The target is a 2Fe-2S iron-sulfur cluster binding domain-containing protein from Vibrionaceae.

Target sequence: MFGLFKKIPVDIDDKAYSASKKSTLLRVCLSNGINIQHKCQSGICKKCAVVEHTSQGDITVLACQRIILPTQTNRFSTIK

Starting binder: PSIVDVINAFERATPANFEMRVDALEDAVDRASKLEKRQAMIALRRLRRRLEARLAQLTGPEFRIERQLIEAKLFIIADAQRALANS

Backbone model:
């Protein structure tokens, strides 16, 4: 890292985690032992779908394509 | 690869390779000579301007993924410029 603390809070299934600004949501899940399906990591197969909780409502996103941003709330729920 | 080569590869980063591209940029910045720091600052400023211009074009919800990738790149560029300026 370039010498600054840059940990971004991430909430997954109502549990708190942290991520660096280079991480995808998929990386956060895998690094923390969160059970999530994944296959292609390119967005084609849609195996890594999760729900993102935004101020405008819930949307479906692909964890392999969702980079964690400090300007967002980064709240997610895994899909059973 | 030169630090400019690393920056050019970072411009082309995708979500799939983003971590790898950031790691390479961090390594290049950490090792940068005085000349390389100057070269990198110029290249990063030019890249930042291109990304900001592209971001301004991407309005509407259909561009969410592309905007998020560009915003992530801009955060990394800002950190790189701060590290180069402070070293």
């Amino acid at each position: 890292m370039f010498g600054l603390f840059k940990k971004i809070p991430v909430d997954i299934d109502d549990k708190a985690y942290s991520a660096s600004k280079k991480s995808t949501l998929l990386r956060v899940c895998l690094s923390n032992g969160i059970n999530i399906q994944h296959k292609c990591q390119s967005g084609i197969c849609k195996k890594c779908a999760v729900v993102e909780h935004t101020s405008q409502g819930d949307i479906t996103v692909l964890a392999c394509q969702r980079i964690i941003l400090p300007t967002q709330t980064n709240r997610f729920s895994t899909i059973k | 690869p030169s630090i400019v080569d690393v920056i050019n590869a970072f411009e082309r980063a995708t979500p799939a390779n983003f971590e790898m591209r950031v790691d390479a940029l961090e390594d290049a910045v950490d090792r940068a000579s005085k000349l390389e720091k100057r070269q990198a600052m110029i290249a990063l400023r030019r890249l930042r301007r291109r990304l900001e211009a592209r971001l301004a074009q991407l309005t509407g919800p259909e561009f969410r993924i592309e905007r998020q990738l560009i915003e992530a790149k801009l955060f990394i560029i800002a950190d790189a410029q701060r590290a180069l300026a402070n070293s």

All structures and binding effects described here are computed predictions, and none has been measured.

The first round makes the swaps E26→S/R64→K/F75→L in the starting binder, our initial parent. E26, in helix 2, lies against target M1 and F2 and forms a salt bridge with K22. In helix 4, R64 pairs with target E52 and touches I59, close to the like charge of R66, while F75 covers target P70 and T71. The variant's predicted affinity is about the same, so the parent stays. S26 retains only target F2, L75 only P70, and K64 reproduces the arginine's contacts. The lost contacts may be dispensable, or offset as binder V22 gains target L4.

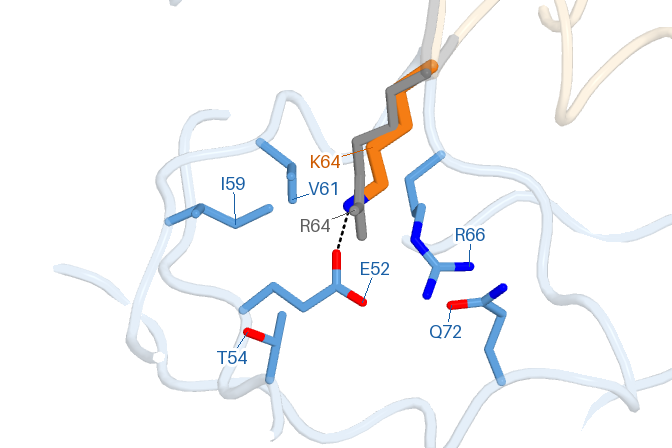
R64→K near target E52, I59 and R66, with the old side chain gray, the new one orange and target residues blue. Only one of the repeated predictions is pictured each time, with dashes for its possible hydrogen bonds; the text counts only contacts that most of the models share.

Next comes F18→Y/D30→M, both in helix 2. F18 rests on target K22 and I67, and D30 only grazes target M1. Grafting these swaps onto the parent is predicted to improve its grip, and the variant becomes the new parent. Y18 keeps the same partners and M30 settles against target M1, although binder E26 loses its salt bridge. Methionine plausibly suits a nonpolar neighbor better than a carboxylate does, but either swap could be responsible.

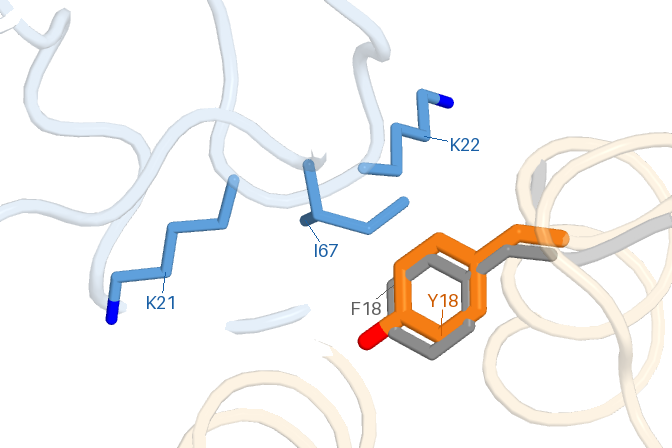
F18→Y beside target K21, K22 and I67.

Round three tries V22→D/M30→F/A80→V. Binder V22 touches target K22, M30 touches M1, and A80, in helix 4, meets F2. Computationally, this binder compares very unfavorably with the parent and is dropped. It has no reliable placement on the target, so there are no new contacts to read. A charge at a nonpolar site, or extra bulk near the target's N-terminus, might be the cause.

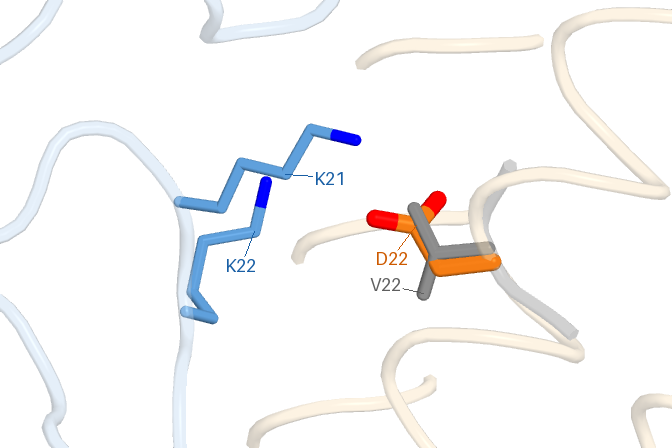
V22→D with target K21 and K22.

Y18→I/D23→N/E26→L alters helix 2 alone. Y18 lies on target K22 and I67, D23 pairs with the charge of K22, and E26 contacts M1 and F2. The predicted direction for binding is steeply downward, and the parent is retained. No trustworthy bound arrangement emerges. Removing both a ring and a negative charge around target K22 may be too much, though the swaps cannot be judged separately.

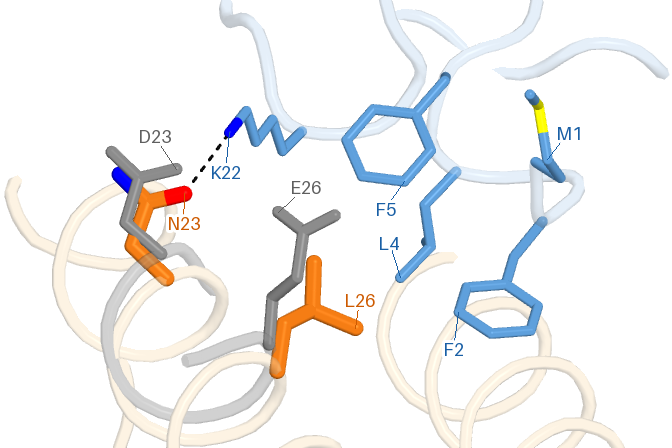
E26→L and D23→N near target M1, F2, L4 and K22.

In P15→H/R64→K, the binder's loop residue P15 starts out against target Q65, and R64 against target I59. If tested, this variant is expected to come out behind the parent, so it is set aside. H15 reaches target I67 as well as Q65, while K64 only brushes E52 and I59. Since K64 was tolerated in the first round, suspicion falls on losing the proline, whose rigidity may shape the loop.

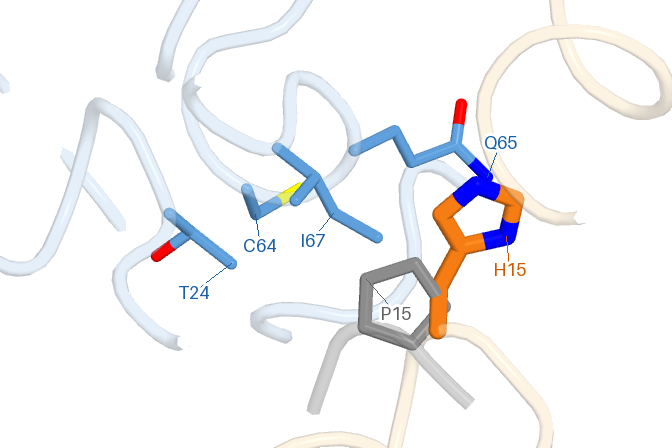
P15→H among target T24, C64, Q65 and I67.

Round six enlarges residues in helix 4 with R64→W/A83→I. R64 touches target I59, and A83 touches target F2. Modelled affinity is roughly maintained, and the parent stands. W64 spreads over target V61, L62, Q65 and R66, and binder Q68 hydrogen-bonds to the backbone of target Q65 and I67. However, I83 hardly reaches F2, binder M30 leaves target M1, and binder Q68 and F75 leave target L69. Gains and losses may cancel.

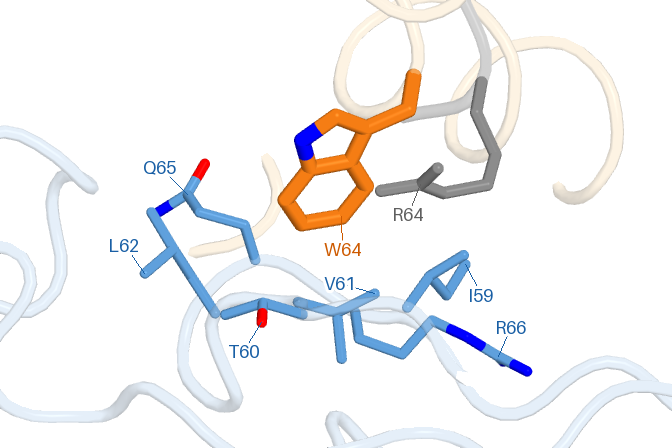
R64→W beside target I59, V61, L62, Q65 and R66.

E71→L is a single swap in helix 4, where the glutamate leans on target L69. It leaves the predicted grip essentially unchanged and is not adopted. L71 touches the same leucine, which suggests that this contact asks for little beyond the carbon stem both side chains provide.

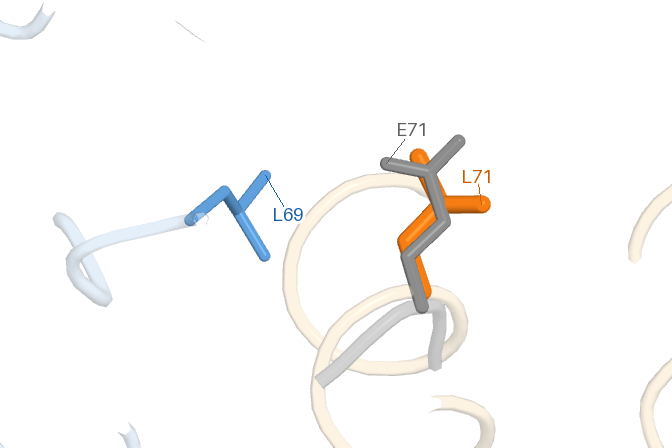
E71→L next to target L69.

Round eight combines V22→Q/R82→L. V22 sits against target K22, while R82, in helix 4, scarcely reaches target L4. In the computation, the variant binds far less favorably than the parent and is discarded. Its position on the target is uncertain. Both polar replacements for V22 have now accompanied this result, hinting that a compact nonpolar residue belongs there, although neither was tried alone.

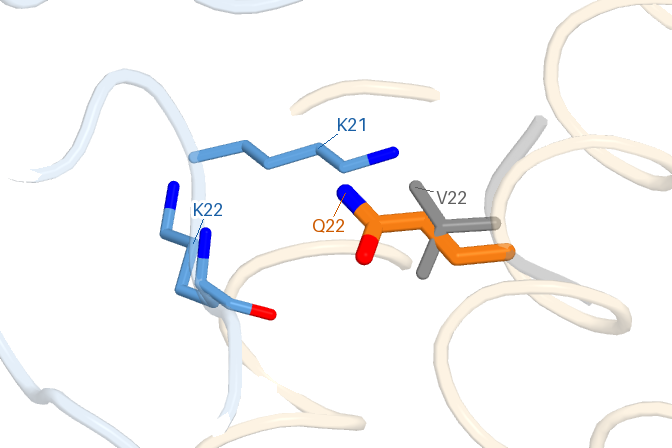
V22→Q with target K21 and K22.

Now take E19→K/R64→L/I65→T. E19, in helix 2, lies along target K22 and forms a salt bridge with R27. Binder R64 touches target I59, and its neighbor I65 skims target Q65. Predicted binding moves sharply downward, so the parent stays. K19 still touches K22 but loses the bridge, and L64 and T65 make only marginal contact. The charge reversal is a likely contributor, since it puts a positive group beside the target's lysine and arginine.

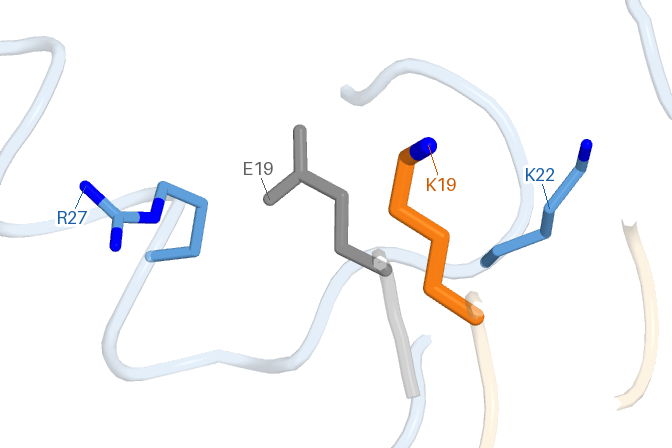
E19→K near target K22 and R27.

Round ten introduces E26→Q/F75→H/A83→Y. E26 contacts target M1 and F2, F75 spans target L69, P70 and T71, and A83 meets F2. This variant is expected to come out ahead, and it becomes the parent. Q26 now lies on target F2 and L4, H75 keeps just P70, and Y83 covers both M1 and F2. A neutral amide and an aromatic ring may fit the target's greasy N-terminal loop better, though the credit cannot be divided among the swaps.

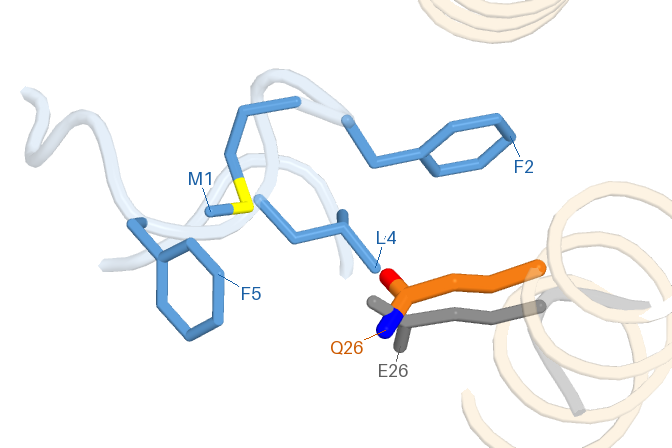
E26→Q beside target M1, F2, L4 and F5.

E19→M/E71→F replaces glutamates with nonpolar residues. E19 engages target K22 and R27, whereas E71 now has only glancing contact with target L69 and Q72. Predicted affinity decreases greatly, and neither swap is kept. The variant finds no dependable binding position. Leucine was tolerated at binder position 71, which points toward the loss of E19's salt bridge, though the larger phenylalanine could also interfere.

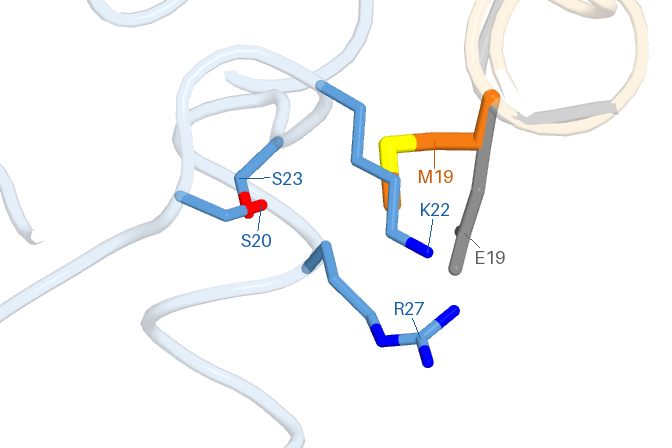
E19→M near target S20, K22, S23 and R27, with the variant laid onto the parent's pose.

Round twelve applies Q68→E/H75→A in helix 4. Q68 rests on target R66 and L69, and H75 on target P70. Together the swaps loosen the modelled grip and are left behind. E68 touches only L69, with no salt bridge to the nearby R66, and A75 makes no lasting contact. Alanine is probably too short to reach the proline, and the new charge has no partner to repay it.

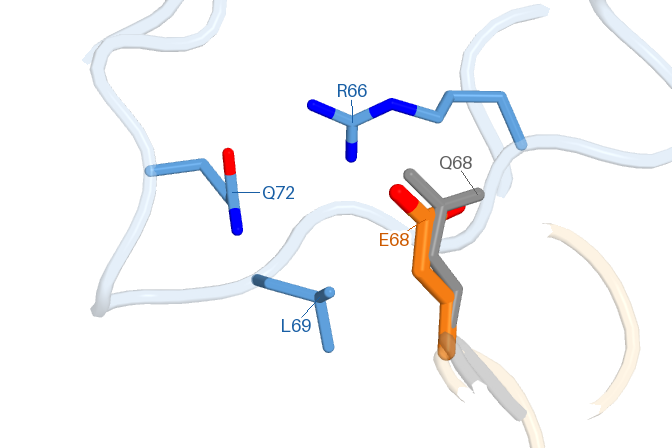
Q68→E among target R66, L69 and Q72.

Q68→N shortens that same glutamine, with its contacts to target R66 and L69, by one carbon. Computationally, this binder compares very favorably with the parent and takes its place. N68 nestles against target I67 and hydrogen-bonds to its backbone. Binder R64 also loses both its salt bridge with target E52 and its closeness to the like-charged R66. Here a single swap earns the credit. Glutamine reached the same backbone in round six without a net gain, so the advantage may lie in making that bond with a shorter, less flexible side chain.

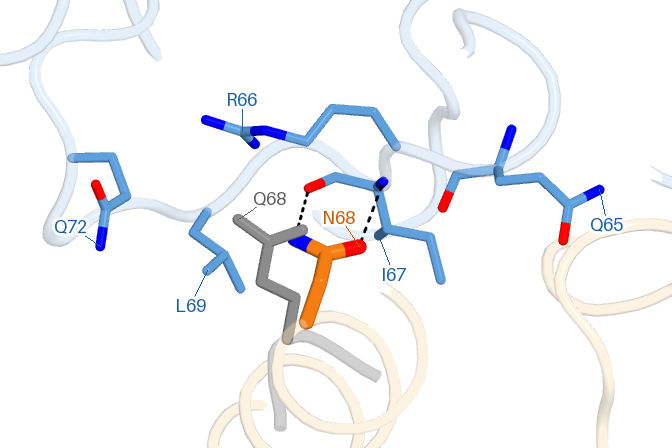
Q68→N with target Q65, R66, I67, L69 and Q72.

Back in helix 2, the next round tries D23→Y/Q26→I. D23 forms a salt bridge with target K22, and Q26 touches target F2 and L4. The computed direction for binding is downward, and the parent holds. Y23 lies against K22 and hydrogen-bonds to it, I26 keeps the glutamine's partners, and binder A80 loses target F2. A neutral hydrogen bond may be a poor substitute for the charge pair, or the branched isoleucine may disturb the fit around F2.

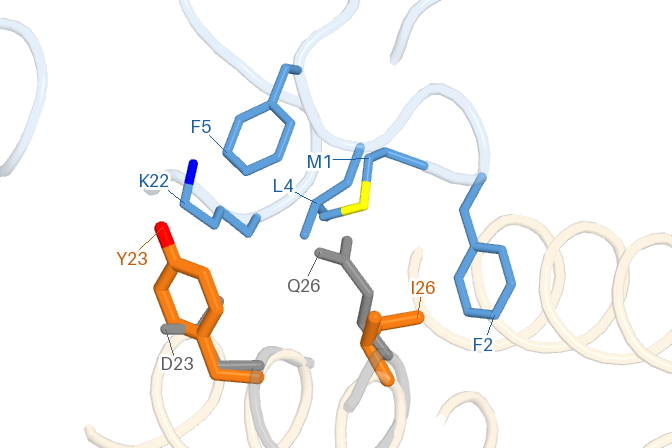
Q26→I and D23→Y near target M1, F2, L4 and K22.

Round fifteen makes V29→M/N68→V. V29, in helix 2, touches target F2, and N68 bonds to the backbone of target I67. In a test, the variant would be expected to trail the parent, and it is not kept. M29 stays on F2, but binder Q26 loses target L4. V68 contacts target I67 and L69, and binder R64 returns to target E52 and R66. Valine's side chain cannot hydrogen-bond, which probably accounts for part of the decline.

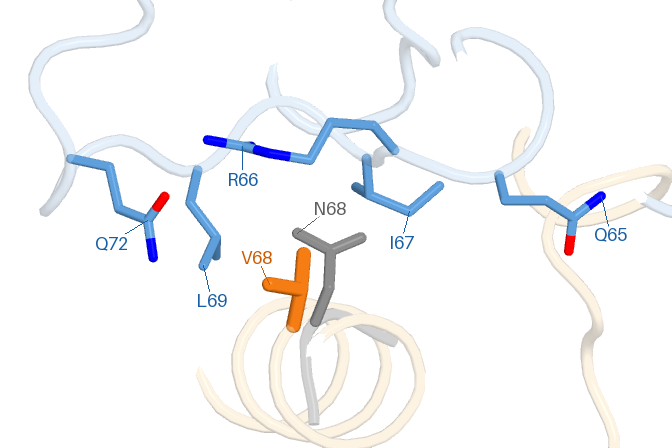
N68→V beside target Q65, R66, I67 and L69.

E19→W/I76→T/Y83→Q spans both contact helices. E19 engages target K22 and R27, I76 lies on target K21, and Y83 covers target M1 and F2. The variant's predicted affinity falls a long way, so the parent stays. W19 touches target K22, S23 and I67 and bonds to the S23 backbone, but the R27 bridge is gone. T76 and Q83 have no stable partners, binder Y18 and V22 come off target K22, and V22 also leaves L4. The tryptophan's new contacts apparently cannot cover such widespread losses.

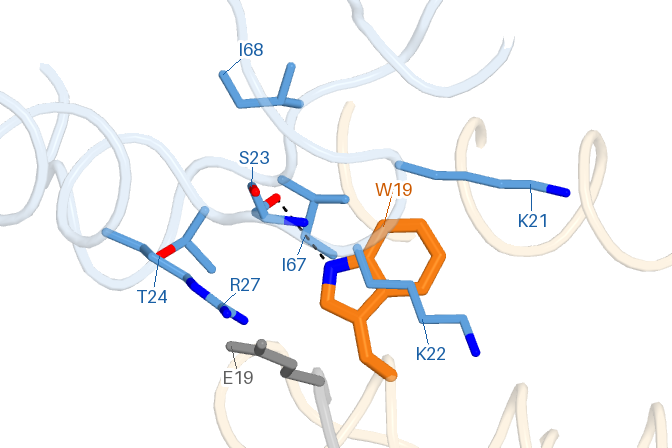
E19→W among target K22, S23, R27 and I67.

Round seventeen brings M30→E/N68→L/A80→R. M30 rests on target M1, N68 bonds to the target I67 backbone, and A80 meets target F2. These swaps weaken the predicted grip and are not carried forward. L68 shifts to target R66, L69 and Q72, giving up the hydrogen bond. Neither E30 nor R80 holds a contact, and binder V22 and Q26 slip off the target's N-terminal loop. Charges seem ill suited to that nonpolar patch, although losing N68 may matter as much.

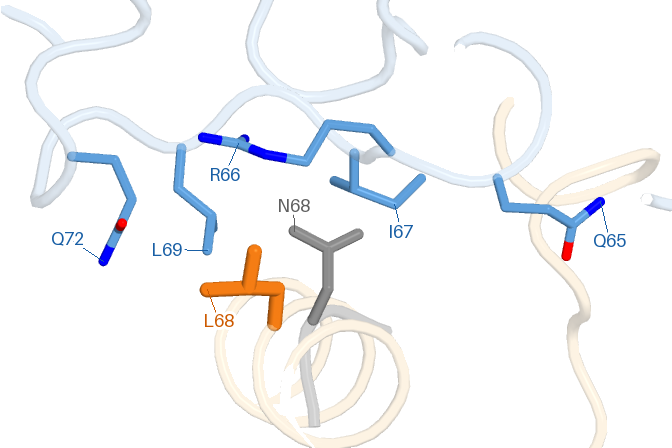
N68→L with target R66, I67, L69 and Q72.

The best design overall is the parent from round thirteen, carrying F18→Y/E26→Q/D30→M/Q68→N/F75→H/A83→Y. It is predicted to bind far better than the starting binder, and its interface is modelled with confidence.

Final binder: PSIVDVINAFERATPANYEMRVDALQDAVMRASKLEKRQAMIALRRLRRRLEARLAQLTGPEFRIERNLIEAKLHIIADAQRYLANS

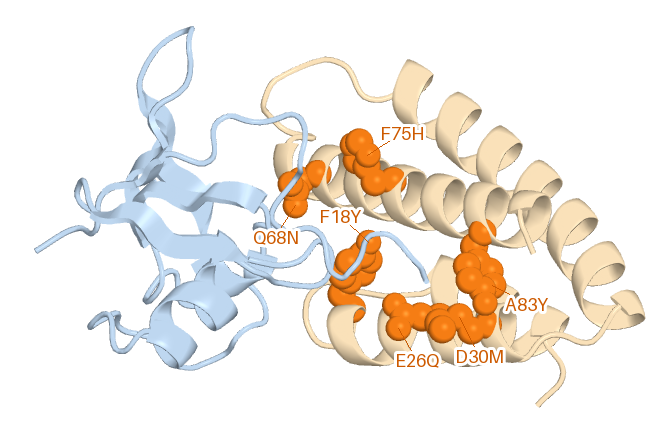
The whole final complex, with the target pale blue, the binder pale orange and side chains that differ from the start as orange spheres.

What does this target want from a binder? The predictions most clearly favor a short amide at binder position 68, able to hydrogen-bond to the backbone of target I67. Variants with glutamate, valine or leucine there all fall behind their parents in modelled binding.

Other preferences are less certain, because they come from combined swaps or from contacts in the model. Around target K21, K22 and R27, the predictions favor acidic binder residues E19, D23 and D79, supported by an aromatic ring at 18 and nonpolar V22 and I76. Against target M1, F2 and L4, they favor uncharged side chains: Q26, V29, M30, a small A80 and an aromatic Y83. Binder P15 is best left in place, and position 75 seems to need enough length to reach target P70. Positions 64 and 71 appear more forgiving.

The predictions argue against giving up the negative charge at binder position 19 or 23, making 22 polar, or placing charges at 30 and 80. They also give little reason to add bulk merely to touch more of the target, especially at the cost of a salt bridge or backbone hydrogen bond.